# Side-chain replacements in a nanobody designed against a ferritin/DPS domain protein

The target was a ferritin/DPS domain-containing protein, possibly represented by a single domain. The site was a largely helical surface, bordered by loops, that mixed hydrophobic, polar and charged side chains.

Target sequence: MATEFKDEINSNKPAAIFALMLLHEVTNAHLLHWATNSFSKHEALGEFYDSLNDKADAYVEAYMGKYGQLKIDGYPEVYSLPNTDEVAHLEDFSNNVKKVRGMLPQDSELNNLVDEIADLIDGTLYKLRFLK

Starting nanobody, 120 residues: QVQLQESGGGLVQAGGSLRLSCAASGSSFTFDVMDWDRQAPGKQRELVATISESGRPNYADSVKGRFTISRDNAKNTVYLQMNSLKPEDTAVYYCNAMELRLGPGPKNYWGQGTQVTVSS

Predicted complex (target, then binder):
Amino acid sequence: MATEFKDEINSNKPAAIFALMLLHEVTNAHLLHWATNSFSKHEALGEFYDSLNDKADAYVEAYMGKYGQLKIDGYPEVYSLPNTDEVAHLEDFSNNVKKVRGMLPQDSELNNLVDEIADLIDGTLYKLRFLK
Amino acid sequence: QVQLQESGGGLVQAGGSLRLSCAASGSSFTFDVMDWDRQAPGKQRELVATISESGRPNYADSVKGRFTISRDNAKNTVYLQMNSLKPEDTAVYYCNAMELRLGPGPKNYWGQGTQVTVSS
């Protein structure tokens, strides 16, 4: 009998970590939203974490509809304050999303939802870099 | 302490090939993702190719069909075979290894980079 944990091409573990990564980022963006003294960054980050929360929910529910209940074992007890350079922070988050998505199922519907997250990040980076 | 060391960069003529290597030391575990990024002068860093622990690759559109990423988990080493090189491939190439973690999120370990220069 094959050991199921050694053949996890479609393992739920990457999706569970991705879900927690998205929720952690909602909180990080919320903290940056409070920390900035820039009105334009305050507004951009506020829109970002609200939208990210909705998109995280959309992805996780679509995933569970296809692959069954996602087991999320525990939630982190400690938050680290994010990098106060908001652009660098979102660039890091964008890069992490690009890297992690290759470990997720590649169904076109799920990839479309990850694309929406990527689009949200890019739009927020535009606002943070260029709007005053 | 995790350290990444790139090698294999250099000067090559257009149409040529190079193979980059990156070995990770100081880790007691296999990384979840290893990847190559590049940065040309005056440009933003660009993700070139990723490879998961199970060997599933992903490529930027600009390199598909020309570049091949691979990894050896026993050696904690990632490779990038670069064929049909073009002058626009000129950049510093960085190795990255990613550890997926609960809590603060993914941790990335970066190498110092290796220069690739493609002359016409």

Residues were numbered sequentially along each chain, not by an antibody convention. All structures and effects on binding were computed with a model rather than measured. Each design was built on, and compared with, the best one so far, called the current lead.

## 1. Arg56, Met98, Pro106 and Asn108

The first design changed the nanobody's Arg56 to Phe, Met98 to Tyr, Pro106 to Asp and Asn108 to Met. Arg56 had hydrogen-bonded to the target's Gly102 backbone, and Asn108 to its Asn96. Met98 had rested against target Asn96, Lys99 and Val100, and Pro106 against Met21.

The design came out far behind in the prediction and was dropped. It had no reliable pose, so the responsible change could not be identified.

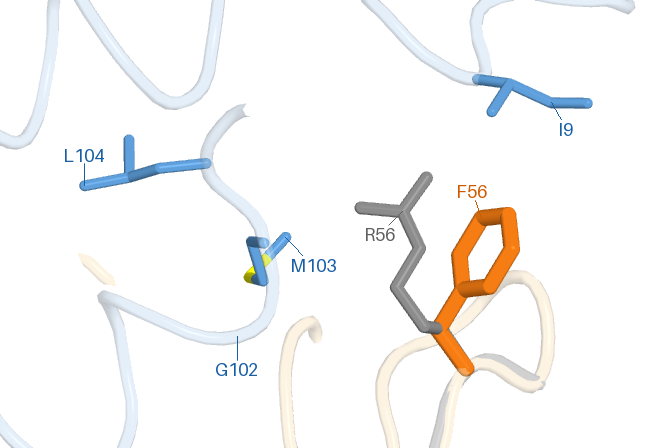
Arg56 to Phe, overlaid on the earlier pose near target Gly102, Met103 and Leu104, with the old side chain gray, the new one orange and target residues blue. These views use one predicted model apiece and draw its polar contacts as dashes; the description keeps to bonds found in a majority of the models.

## 2. Asn96

The nanobody's Asn96, in CDR3, had formed a hydrogen bond with target Lys99 and was changed to Leu.

This replacement was predicted to impair binding and was not kept. Leucine only grazed Lys99, and the nanobody's Leu47 lost contact with that lysine while Val33 gained it. Removing a hydrogen-bond acceptor beside a positive charge probably explained the cost.

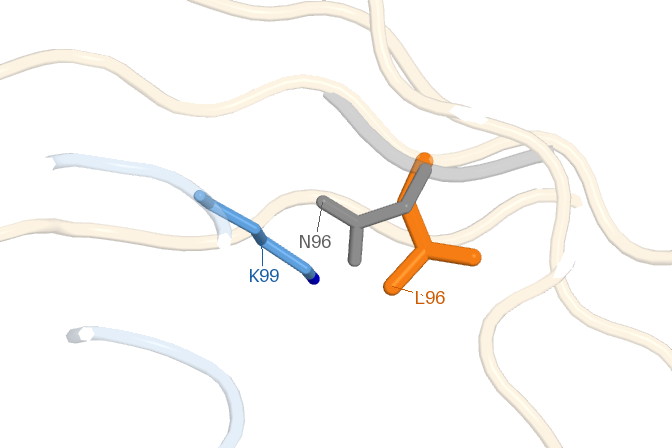
Asn96 to Leu beside target Lys99.

## 3. Asp35 and Asn108

Asp35 to Trp was paired with Asn108 to Ala. Asp35, in CDR1, had formed a salt bridge with target Lys99, and Asn108 a hydrogen bond with target Asn96.

The pair was predicted to destabilize the complex severely and was discarded. No dependable pose emerged, but neither new side chain could have reproduced the polar interaction it replaced.

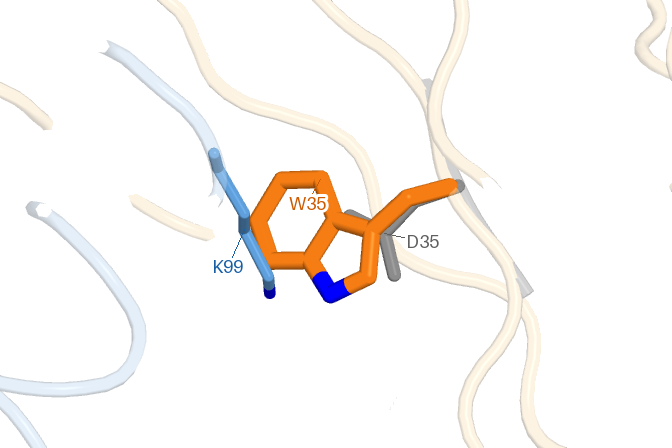
Asp35 to Trp, overlaid on the earlier pose beside target Lys99.

## 4. Asp32

Asp32, which lay against target Met103, was changed to Asn.

Predicted binding was essentially unchanged, and the current lead stood. Asparagine kept the contact, suggesting that the negative charge contributed little in this pose.

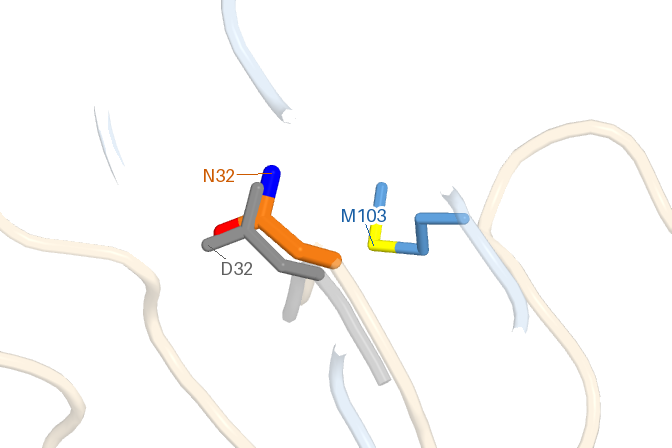
Asp32 to Asn beside target Met103.

## 5. Val33, Arg56, Leu100 and Gly103

This design combined Val33 to Gln, Arg56 to Ile, Leu100 to Ile and Gly103 to Gln. Val33 had touched target Met103, and Leu100 both Ile17 and Met103. Arg56 had bonded to the target's Gly102 backbone, while Gly103 had brushed its Pro76.

The combination came out behind in the prediction and was set aside. In a shifted pose, Ile100 additionally reached target Lys13, Pro14 and Val100, Gln33 stayed on Met103, and Gln103 grazed Val78. However, Ile56 made no lasting contact, and the salt bridge from Asp35 to target Lys99 disappeared. Broader packing apparently did not compensate for the lost polar interactions.

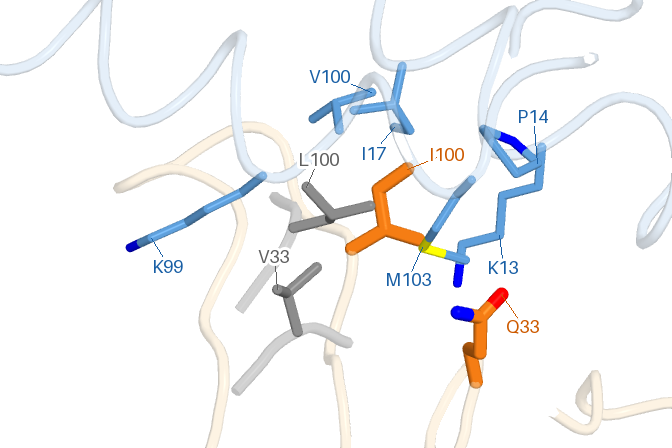
Leu100 to Ile and Val33 to Gln among target Lys13, Pro14, Ile17, Lys99, Val100 and Met103.

## 6. Asp35 and Asn58

Asp35, the salt-bridge partner of target Lys99, became Glu, and Asn58, which had skimmed target Gly102, became Asp.

Binding was predicted to be greatly impaired, with no trustworthy pose, and both were rejected. Keeping a negative charge at position 35 was therefore not sufficient. Glutamate may have been too long, or the new charge at 58 unfavorable.

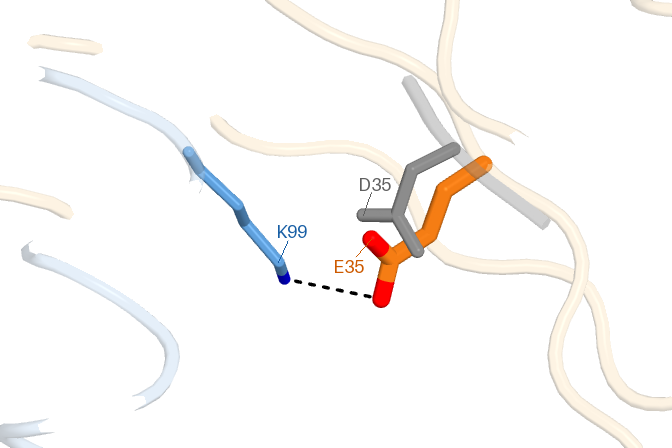
Asp35 to Glu beside target Lys99.

## 7. Ser28 and Leu102

Ser28 to Asp accompanied Leu102 to Tyr. Ser28 had made no persistent contact, whereas Leu102, in CDR3, had leaned on target Ile17.

Together they were predicted to improve binding, and the design became the current lead. Tyr102 spanned target Lys13, Ile17 and Leu20, while Asp28 made no lasting contact. The larger ring plausibly covered more nonpolar surface, although neither replacement was tested alone.

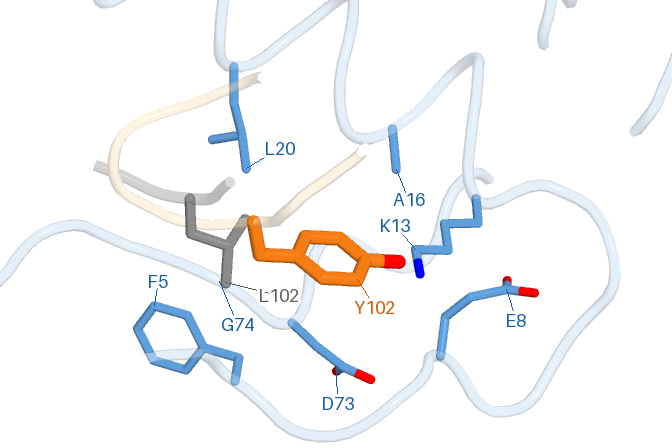
Leu102 to Tyr near target Lys13, Ala16, Leu20, Asp73 and Gly74.

## 8. Asp35, Arg56, Asn96 and Asn108

The replacements were Asp35 to Tyr, Arg56 to Phe, Asn96 to Gln and Asn108 to Trp. Asp35 and Asn96 had engaged target Lys99, and Asn108 target Asn96. Arg56 had bonded to the target's Gly102 backbone and touched its Gln106.

In the prediction this design fell far behind the current lead, which was retained. The model could not place it reliably, perhaps because aromatic rings had displaced so much of the polar network.

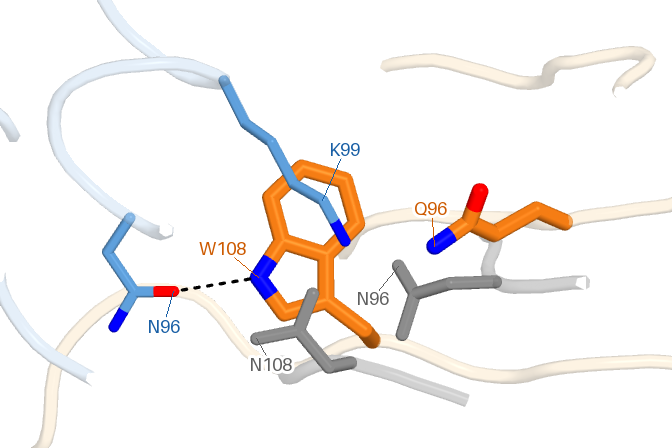
Asn108 to Trp and Asn96 to Gln beside target Asn96 and Lys99.

## 9. Arg56 and Met98

Arg56 and Met98 were each changed to Gln. The arginine had contacted target Gly102 and Gln106, and the methionine target Asn96, Lys99 and Val100.

A large destabilization of the complex was predicted, and neither was kept. Without a credible pose the cause remained uncertain, but glutamine offered neither arginine's reach and charge nor methionine's hydrophobicity.

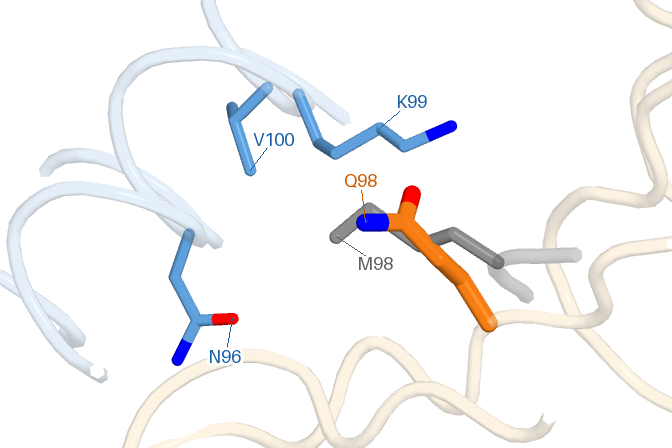
Met98 to Gln beside target Asn96, Lys99 and Val100.

## 10. Thr30, Arg101, Pro104 and Gly105

This design introduced Thr30 to Ile, Arg101 to Tyr, Pro104 to Arg and Gly105 to Gln. Thr30 and Gly105 had lacked stable contacts, while Arg101 had grazed target Ile17 and Pro104 target His24.

It came out ahead in the prediction and became the current lead. Gln105 hydrogen-bonded to target His24, Asn96 and the Met21 backbone, and Arg104 lay against His24. Ile30 and Tyr101 made only glancing contacts. As the pose shifted, Asn58 took over from Arg56 at the target's Gly102 backbone, and the nanobody's Asn96 lost its bond to Lys99. Glutamine's ability both to donate and to accept hydrogen bonds probably suited this patch, but its contribution was not isolated.

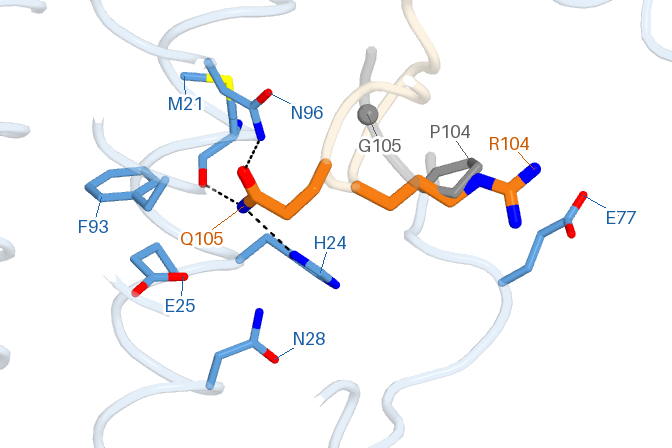
Gly105 to Gln and Pro104 to Arg near target Met21, His24, Glu25 and Asn96.

## 11. Asp32, Glu99, Leu100 and Gly103

Asp32 to Arg and Glu99 to Ser were combined with Leu100 to Tyr and Gly103 to Tyr. In the current lead, Asp32 formed a salt bridge with target Lys6, which Glu99 also brushed. Leu100 touched target Ile17 and Met103, and Gly103 skimmed Leu20 and His24.

These changes were predicted to impair binding severely and were abandoned. No reliable pose was found, leaving repulsion from Lys6 and crowding by the tyrosines as possible explanations.

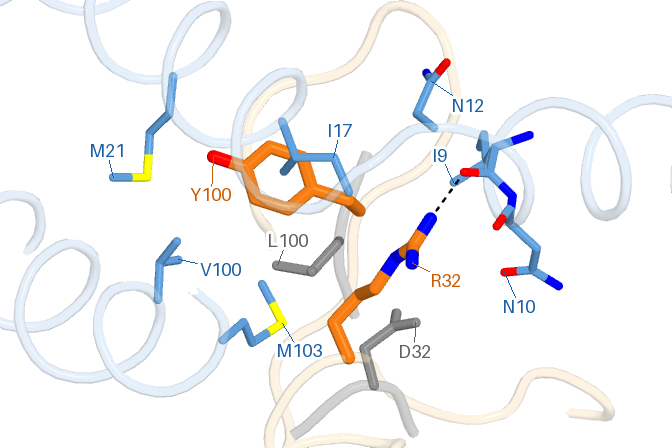
Leu100 to Tyr and Asp32 to Arg near target Ile9, Ile17, Met21, Val100 and Met103.

## 12. Val33

Val33, in CDR1, had rested on target Met103 and was changed to Ile.

This single replacement was predicted to stabilize the complex and was carried forward. Isoleucine retained Met103 and also reached target Val100, so its extra carbon probably filled hydrophobic space between them.

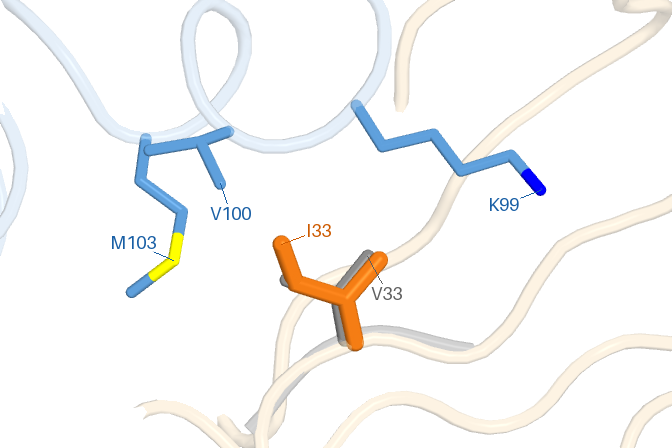
Val33 to Ile beside target Lys99, Val100 and Met103.

## 13. Ser52 and Gly55

Ser52 to Thr and Gly55 to Leu altered CDR2 residues that had made no sustained contact with the target.

The design came out about level in the prediction and was not adopted. Thr52 only brushed target Met103 and Leu55 found no steady partner, so the added bulk apparently buried little surface.

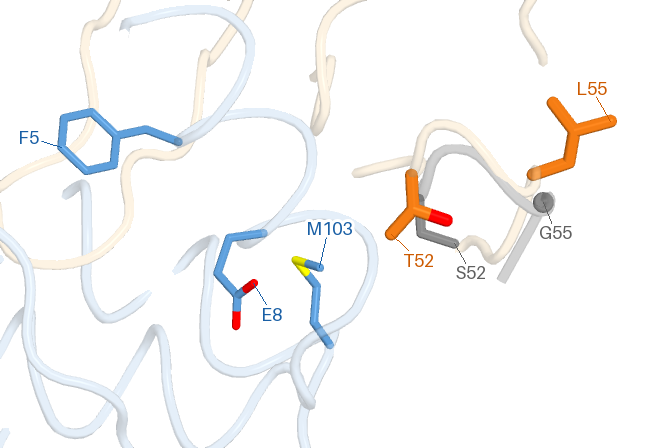
Ser52 to Thr and Gly55 to Leu, with target Phe5, Glu8 and Met103.

## 14. Asp35, Asn96, Leu100 and Gly103

The changes were Asp35 to Asn, Asn96 to Gln, Leu100 to Phe and Gly103 to Trp. Asp35 had paired with target Lys99, which Asn96 only grazed. Leu100 had touched target Met103, and Gly103 had skimmed Leu20, His24 and Pro76.

The prediction put this design far behind, and the current lead remained. Its pose was unresolved; losing the salt bridge or crowding CDR3 with rings could each have contributed.

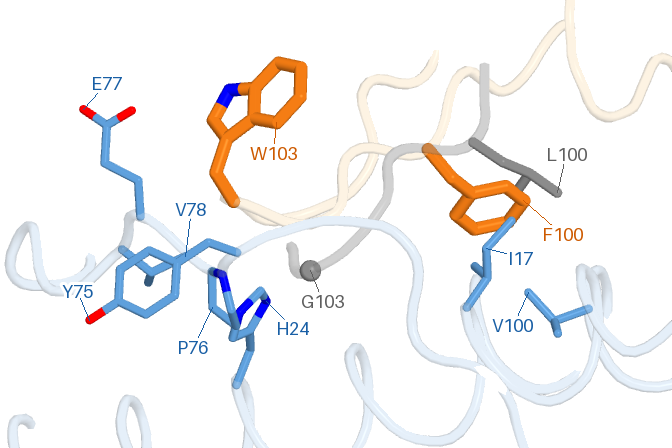
Leu100 to Phe and Gly103 to Trp near target Ile17, His24, Pro76 and Val100.

## 15. Ser54, Asn58, Tyr102 and Pro106

Ser54 to Tyr was combined with Asn58 to Lys, Tyr102 to Gln and Pro106 to Gln. Ser54 had made no stable contact, and Asn58 had bonded to the target's Gly102 backbone. Tyr102 had lain against target Leu20 and Gly74 and bonded to the Asp73 backbone, while Pro106 had touched Met21 and Asn96.

The set was predicted to destabilize the complex greatly and was rejected. No convincing pose remained, possibly because both ring packing and backbone hydrogen bonds had been disturbed.

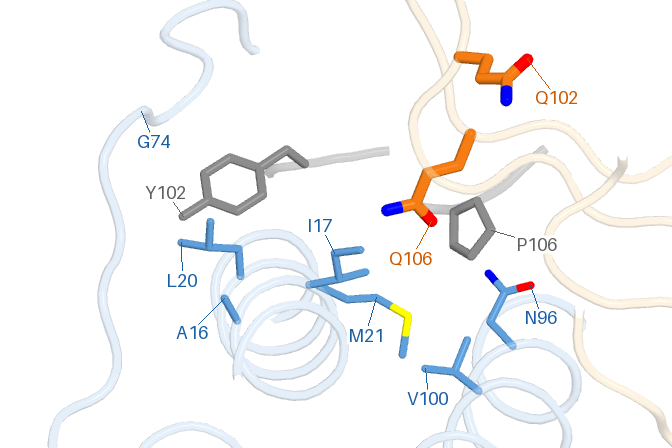
Tyr102 to Gln and Pro106 to Gln, overlaid on the earlier pose near target Leu20, Met21, Gly74 and Asn96.

## What the predictions favored

Design 12 was the best overall, coming out far ahead of the start with a confidently predicted interface. It carried Asp28, Ile30, Ile33, Tyr101, Tyr102, Arg104 and Gln105.

Final sequence: QVQLQESGGGLVQAGGSLRLSCAASGSDFIFDIMDWDRQAPGKQRELVATISESGRPNYADSVKGRFTISRDNAKNTVYLQMNSLKPEDTAVYYCNAMELYYGRQPKNYWGQGTQVTVSS

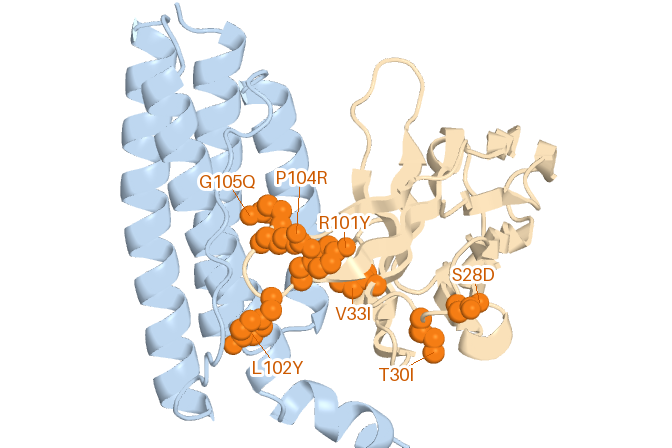
The final complex, with the target pale blue, the nanobody pale orange and the side chains differing from the start as orange spheres.

Around target Lys99, the predictions favored short acidic side chains: Asp35 and framework Asp37 formed salt bridges, with Leu47 and Met98 packed alongside. Target Val100 and Met103 suited aliphatic residues, with Ile33 touching both and Leu100 the methionine.

Elsewhere the favored design used rings and amides. Tyr102 covered target Leu20 and bonded to the Asp73 backbone, Pro106 lay on Met21, and Arg104 flanked His24. Asn58 bonded to the target's Gly102 backbone, Gln105 to its Met21, His24 and Asn96, and Asn108 to its Asn95 and Asn96.

The predictions argued against leucine at nanobody position 96. They also disfavored every design that replaced Asp35, Arg56, Met98 or Asn108, or put aromatic rings at 100 and 103, although these changes were only tested in combinations.